Interviewer: How does the starting design, a 73-residue minibinder, sit on its target, a GLPGLI family protein from Sphingobacterium?

Target sequence: MKVLRLIPLLFLFSFCRQQSESKKEANIIYRIGFEYIELSFDESGQAKAKTGRSNSIGEDKFLAESTTDSTTFFIKNSPLFFRKLERLREKQVESAKGYSRTQILLNDSLYFDTKMYSADFWDIYSIISDGIPMDFNPFKTRKFE

Starting binder: PSEKERLIQKIKDIIKAMIDMIKDHKEFLAEMKKKGVSKNEDEVRYTNFNFKAYMDANMKELIRTMKELEKVL

Predicted complex (target, then binder):
């Protein structure tokens, strides 16, 4: 049994080393109707975008039901994005009158969630928006222009 | 429920969601008119953009769902 204990410790040790480098990952999930766009990236700027569809209006996009397209790209100012994201004092509260939903996961934990306009979100989104491929940018302009 | 019944229910859900959102958007516009549009310009622009996108996305899914229903009728 000592070899078996050593194997789990080796996996844990490898996992801890990966996490101890303070790697930060963000997922920005935009949902509208039966469609979603997910942007995934880390502080290095390595990024992936996906578009997909869900089977029901309002379902949590955590469980992607189908992916229709995807690509990889690079985000030049990723460290600045994470720095501003972590300085948000309050999460947006869901409004009863939302047409879309924007969520930000930080290290797989829900960090920001809004169905309303948020100036704070747009300030931080503008840091990365120009680097996002057009077909995967839910907002073609920084302020809907 | 059969695939036919599931698709019919989905069509009903999409139509109801679109109708409800039209009502909500009209209420939003009326509220913004009372508050003054210039004071809330970014909120109005954001909400109008998202309303158009919501209606377009639901119309696309409605058409797709109707095509799938046609295959099982």
């Amino acid at each position: 049994m000592k070899v078996l204990r050593l194997i789990p410790l080796l996996f844990l040790f490898s996992f801890c080393r990966q996490q101890s480098e303070s790697k930060k990952e963000a997922n920005i999930i935009y949902r509208i109707g039966f469609e979603y766009i997910e942007l995934s990236f880390d502080e290095s700027g390595q990024a992936k975008a996906k578009t997909g569809r869900s089977n029901s209006i309002g379902e949590d996009k955590f469980l992607a039901e189908s992916t229709t397209d995807s690509t990889t790209f690079f985000i030049k100012n990723s460290p600045l994005f994470f720095r501003k994201l972590e300085r948000l004092r309050e999460k947006q509260v869901e409004s009863a009158k939302g047409y879309s939903r924007t969520q930000i996961l930080l290290n797989d934990s829900l960090y920001f969630d809004t169905k309303m306009y948020s100036a704070d979100f747009w300030d931080i989104y503008s840091i990365i928006s120009d680097g996002i491929p057009m077909d995967f940018n839910p907002f073609k302009t920084r302020k809907f222009e | 429920p059969s695939e036919k019944e599931r698709l019919i229910q989905k069509i009903k859900d999409i139509i109801k969601a679109m109708i409800d959102m039209i009502k909500d958007h009209k209420e939003f516009l009326a509220e913004m008119k009372k508050k003054g549009v210039s004071k809330n310009e970014d909120e109005v622009r954001y909400t109008n953009f998202n309303f158009k996108a919501y209606m377009d996305a639901n119309m696309k899914e409605l058409i797709r769902t109707m095509k799938e229903l046609e295959k099982v009728l």

Designer: Its second helix does most of the work. Binder Y46 and F49 meet an aromatic patch including target Y117, F139 and F144. Binder N50 hydrogen-bonds to target Y30 and S100, and binder Y54 lies against target I32 and Y99. The first helix adds contacts around target F34 and Y99. Every structure and binding effect here is predicted by computation, not measured.

Interviewer: With that as the baseline, and residues belonging to the binder unless we say target, what does I14L+F51I+A57S do?

Designer: It is predicted to be advantageous and becomes the baseline. Where alanine only grazes the target, S57 offers a hydroxyl that hydrogen-bonds to the backbone of target F34. L14 and I51 keep their predecessors' hydrophobic contacts with target F34 and Y99. The new bond plausibly helps, though the substitutions arrive together.

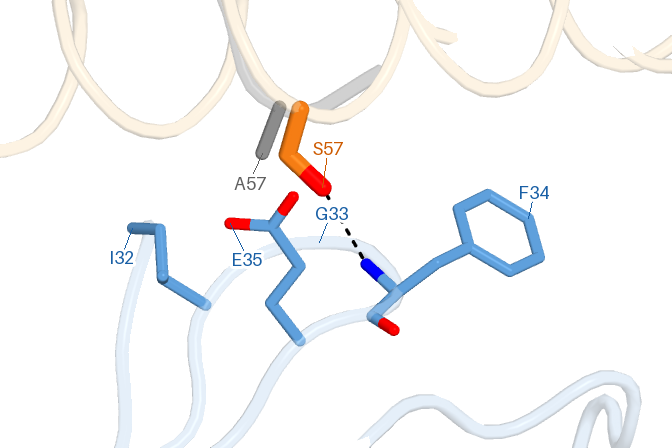
A57S beside target I32, F34 and E35, with the old side chain gray, the new one orange and target residues blue. Throughout, dashed lines are the polar contacts of just the one model drawn; only those that persist from model to model count as bonds in the text.

Interviewer: What about D42F+E61M?

Designer: This mutant is predicted to be severely damaging, with no reliable placement on the target. In the baseline, D42 and E61 form salt bridges with target K143 and R53, far apart along the second helix. Uncharged replacements can supply neither, which may explain the loss.

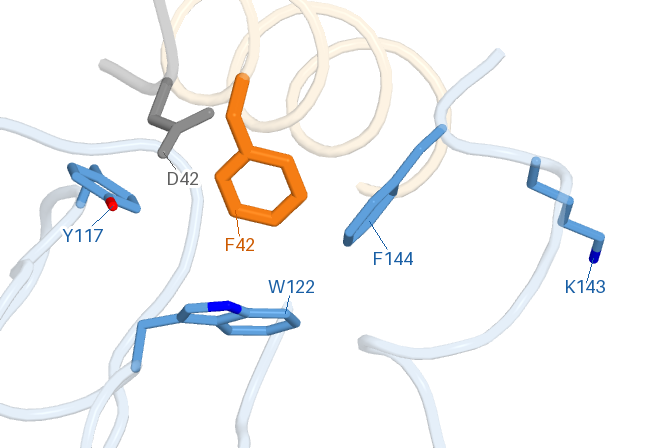
D42F with target Y117, K143 and F144.

Interviewer: And M21R+T47Y+S57L?

Designer: Very damaging, by prediction. L57 rests against target I32 and E35 but cannot make serine's hydrogen bond. R21 still meets target Y99, and Y47 gains contacts with target M116 and Y117, yet F49 loses target F139. The added bulk may disturb how the helix sits.

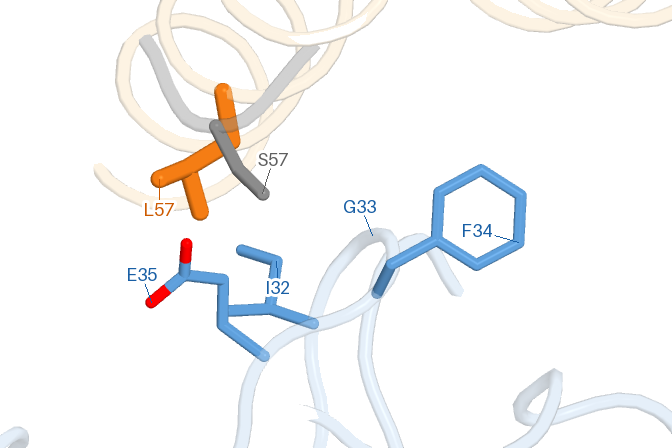
S57L with target I32, F34 and E35.

Interviewer: How does F28L+E43P+E61R fare?

Designer: It is predicted to be highly damaging, and no dependable bound arrangement emerges. Proline may distort the helix where E43 meets target Y117, while R61 would put a positive charge near target R53. F28 has no consistent target contact to lose.

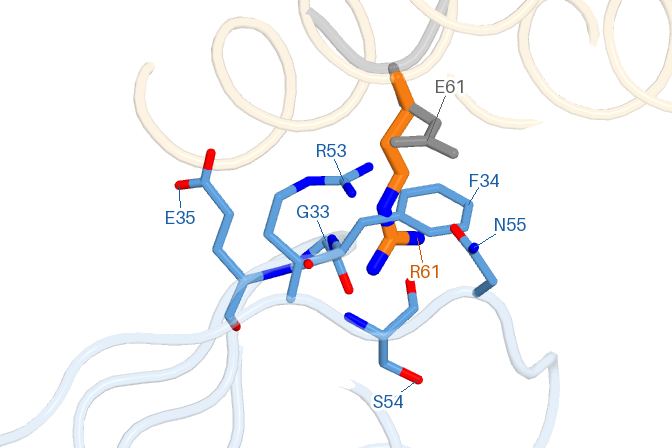
E61R laid onto the baseline pose, near target F34 and R53.

Interviewer: What happens with K10L+D42F+F49D?

Designer: The predicted effect is severely damaging, leaving the binder's position uncertain. F49 normally lies against target F139 and F144, where aspartate would be costly to shield from water. D42's salt bridge is also removed, whereas K10 has no stable partner in this baseline.

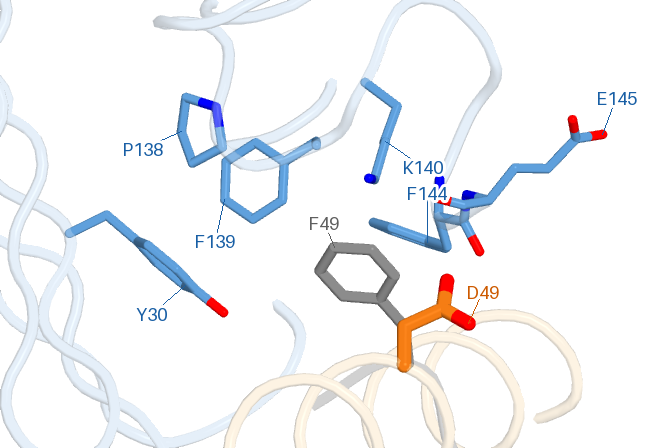
F49D laid onto the baseline pose, near target F139 and F144.

Interviewer: And D42F+E61H?

Designer: That pair is predicted to be very damaging too, without a trustworthy pose. Histidine is polar but lacks the negative charge that pairs E61 with target R53. D42F again has company, so its own share of the harm is unclear.

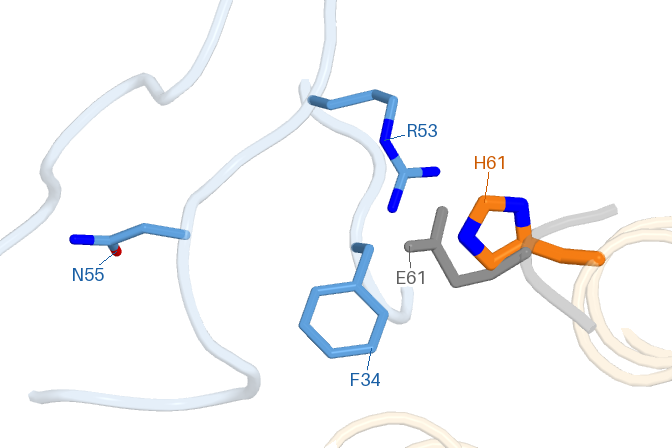
E61H with target F34, R53 and N55.

Interviewer: What comes of M21A+D42P+R45K?

Designer: This combination is predicted to be advantageous and is the new baseline. P42 gives up aspartate's hydrogen bond and salt bridge but nestles against target Y117, F144 and E145. Proline may suit this spot near the helix's start. K45 retains target F144 while losing a bond to the backbone of target K143, and A21 bonds through its own backbone to target Y99. No substitution earns the credit alone.

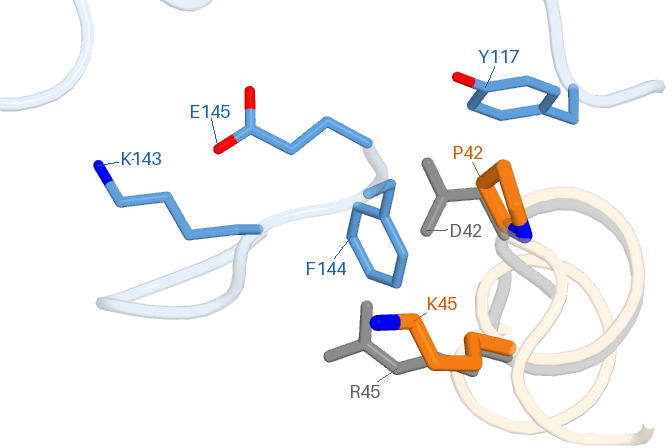
D42P+R45K with target Y117, K143, F144 and E145.

Interviewer: How about T47V+F49V+R64Q?

Designer: It is predicted to be damaging. Q64 removes a positive charge beside target R53, and V47 keeps target Y99, but the smaller V49 no longer reaches target F139. P42 also loses target F144 and E145. Thinner packing may outweigh any relief from repulsion.

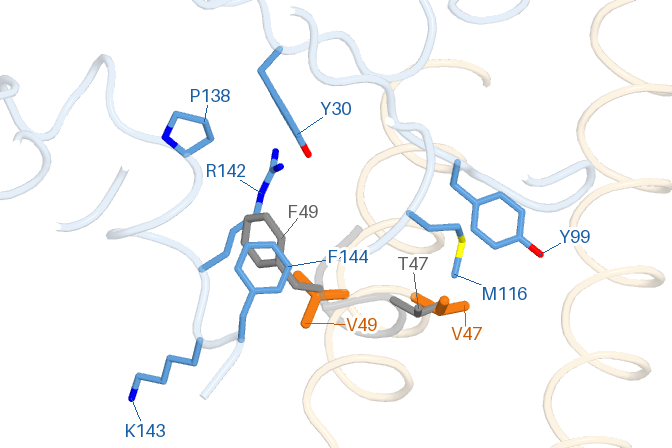
T47V+F49V with target Y99, R142 and F144.

Interviewer: What does A21V+Y54H+E61K give?

Designer: A strongly damaging prediction, with a different pose. H54 lacks tyrosine's contact with target Y99, which V21 only brushes. K61 ends up at target D135 instead of target R53. The charge reversal and smaller ring may both undermine the original seating.

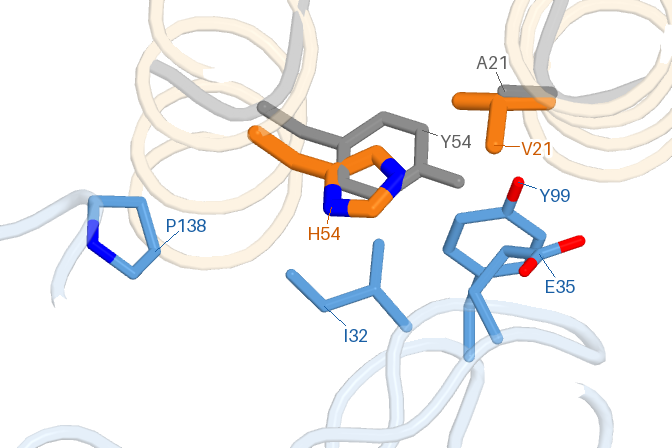
A21V+Y54H near target I32, E35 and Y99, with the old binder laid onto the new pose.

Interviewer: And N50D+A53E+Y54F?

Designer: This mutant is predicted to be very damaging, despite a salt bridge from E53 to target R142. D50 bonds to target S100 but no longer to target Y30, while F54 preserves the ring's contacts. K45 and F49 lose packing as well. Two new acids may be hard to accommodate in this largely hydrophobic region.

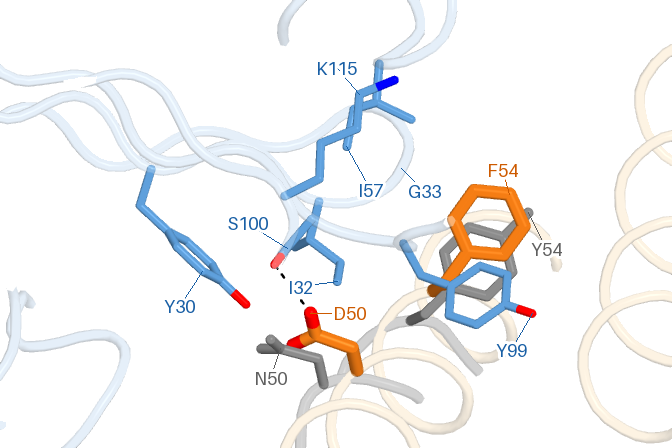
N50D+Y54F with target Y30, I32, Y99 and S100.

Interviewer: What about E43D+N58E?

Designer: The pair is predicted to be damaging. D43 still meets target Y117, and E58 sits against target F34 more fully than asparagine does. Target E35 gains a salt bridge with K60 but loses its hydrogen bond from S57. These mixed changes offer no clear explanation.

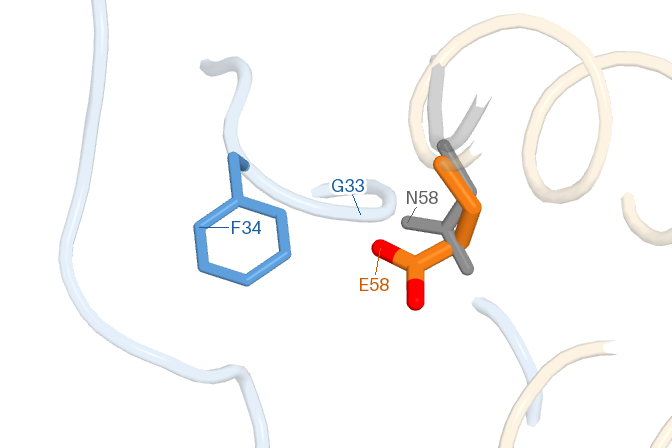
N58E with target G33 and F34.

Interviewer: How does I51F+A53Q compare?

Designer: It is predicted to be advantageous, so both substitutions join the baseline. F51 restores the starting aromatic ring against target Y99, and Q53 presents a longer, neutral side chain to target I32. H25 also regains packing and a hydrogen bond with target Y99. A snugger fit there is a reasonable inference.

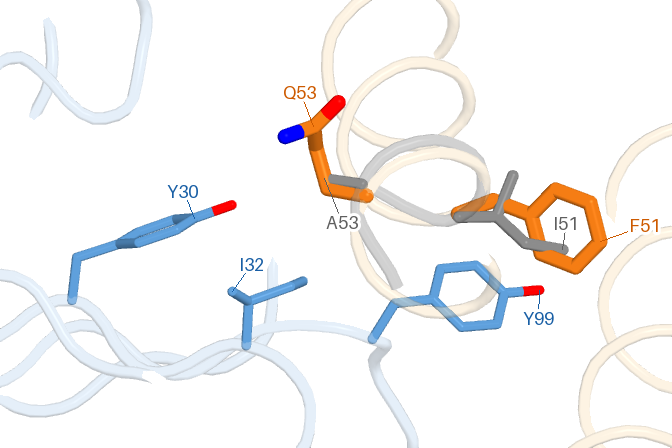
I51F+A53Q with target Y30, I32 and Y99.

Interviewer: And D24Q+N50L?

Designer: Severely damaging, according to the prediction. Both new side chains touch target Y99, but leucine cannot reproduce N50's hydrogen bonds to target Y30 and S100. A hydrophobic group of that size probably suits those hydroxyls poorly.

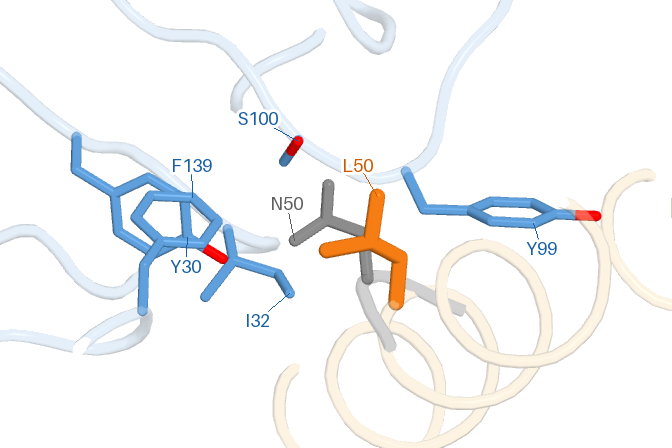
N50L with target Y30, Y99 and S100.

Interviewer: What happens with A21L+E43D+E61F?

Designer: These are predicted to be highly damaging together. F61 lies against target F34 and R53 but forfeits the salt bridge. The shorter D43 scarcely reaches target Y117, while L21 keeps target Y99. Packing at position 61 seems a poor replacement for charge pairing.

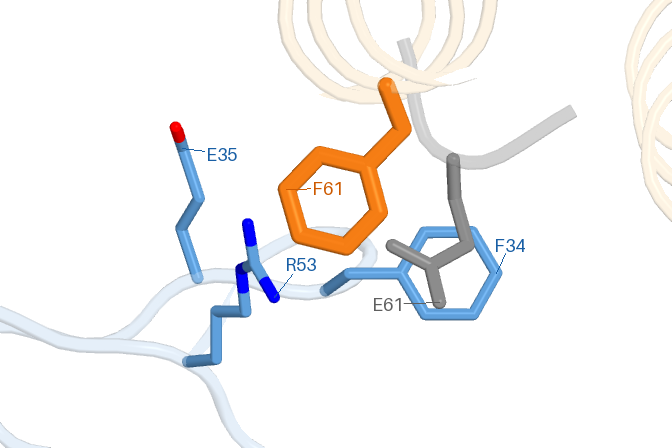
E61F with target F34, E35 and R53.

Interviewer: How about L14K+F51L+S57A?

Designer: The mutant is predicted to be very damaging. Removing S57's hydroxyl removes hydrogen bonds to target E35 and the backbone of target I32 and F34. K14 brings a charge beside the hydrophobic target F34, and L51 meets target Y99 without a ring. Each could contribute.

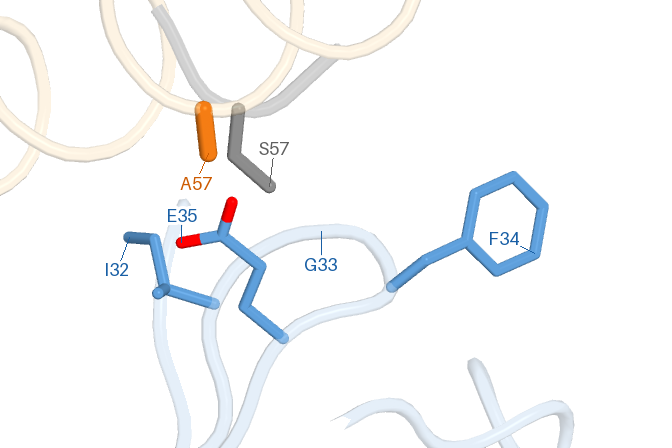
S57A with target I32, F34 and E35.

Interviewer: What does A21L+H25R+Y46D do?

Designer: It is predicted to be severely damaging, and the binder shifts. Y46 spans target M116, Y117, F139 and F144, a surface that small, charged aspartate seems unable to cover. Neither L21 nor R25 holds on to target Y99, so both helices lose contacts.

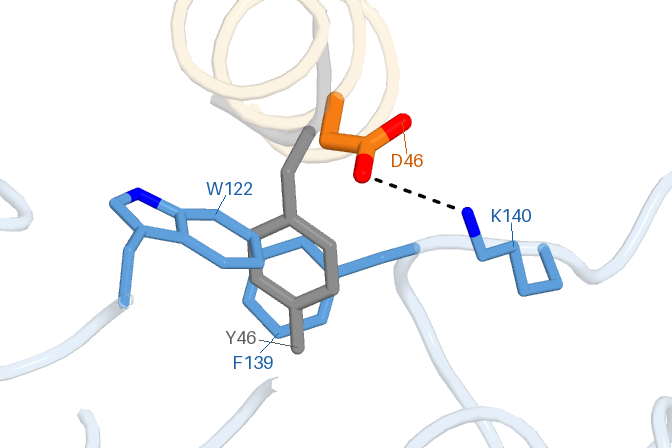
Y46D near target W122, F139 and K140, with the old binder laid onto the new pose.

Interviewer: And P42R+F51A?

Designer: The predicted result is damaging. R42 gains a hydrogen bond to target Y117 and a salt bridge with target D123, but gives up proline's contacts with target F144 and E145. A51 offers target Y99 much less surface. The new polar contacts apparently do not compensate.

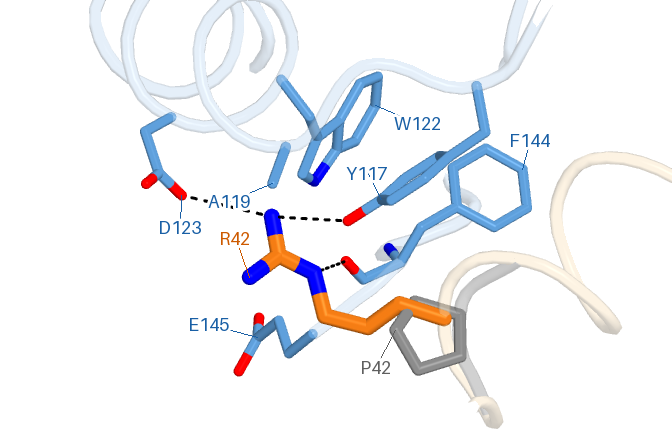
P42R with target Y117, W122, D123 and F144.

Interviewer: What about I19Q+K45R+N50T?

Designer: It is predicted to be tolerated, with essentially no change, so the baseline stays. T50 touches target S100 without asparagine's hydrogen bonds. However, Q53 now bonds to target Y30, and R45 to the backbone of target K143 and E145, which may offset that loss. Position 19 makes no lasting target contact either way.

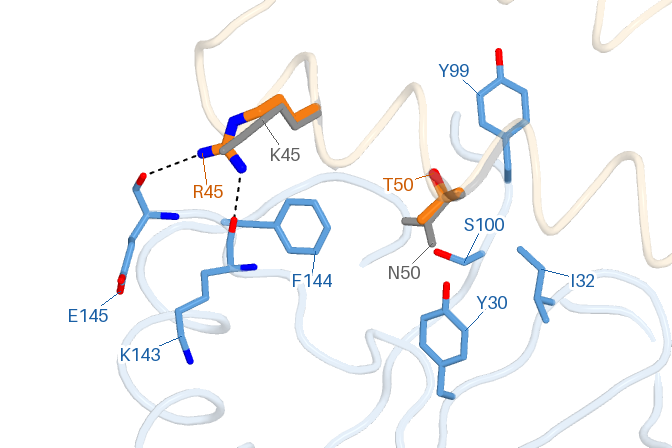
K45R+N50T with target Y30, S100, K143 and E145.

Interviewer: Which design ranks highest overall?

Designer: The one carrying I14L+M21A+D42P+R45K+A53Q+A57S, with F51 as in the starting sequence. Its predicted binding is far better than the start's, and its interface is modelled with confidence.

Final binder: PSEKERLIQKIKDLIKAMIDAIKDHKEFLAEMKKKGVSKNEPEVKYTNFNFKQYMDSNMKELIRTMKELEKVL

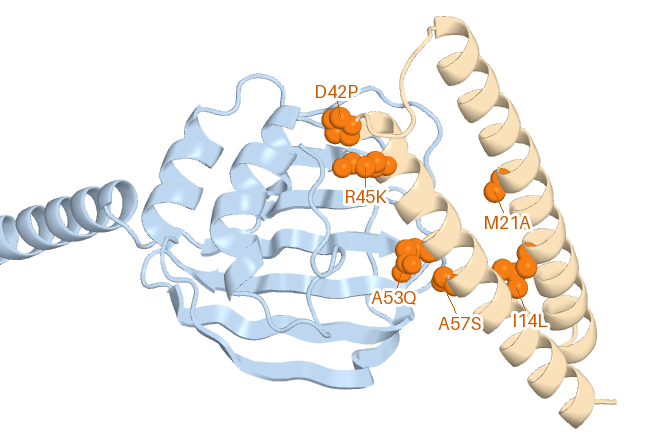
The final complex, with the target pale blue, the binder pale orange and side chains that differ from the start as orange spheres.

Interviewer: What does this target want from a binder?

Designer: The predictions favor an aromatic core: Y46 and F49 against target F139 and F144, with F51 and Y54 around target Y99, supported by H25. They also favor a small polar S57 bonding to the target's I32 to E35 stretch, and an acidic E61 facing target R53. Position 50 suits a compact, neutral polar side chain, either asparagine or, in one combination, threonine. Around these, the preferred design has hydrophobic L14 on target F34, small A21, neutral Q53 and proline at 42.

The predictions disfavor mutants that put acids into the core at 46, 49 or 50, remove the hydroxyl at 57, replace E61, or place phenylalanine at 42 or leucine at 50. Because every mutant combines substitutions, each preference is an inference from the pattern.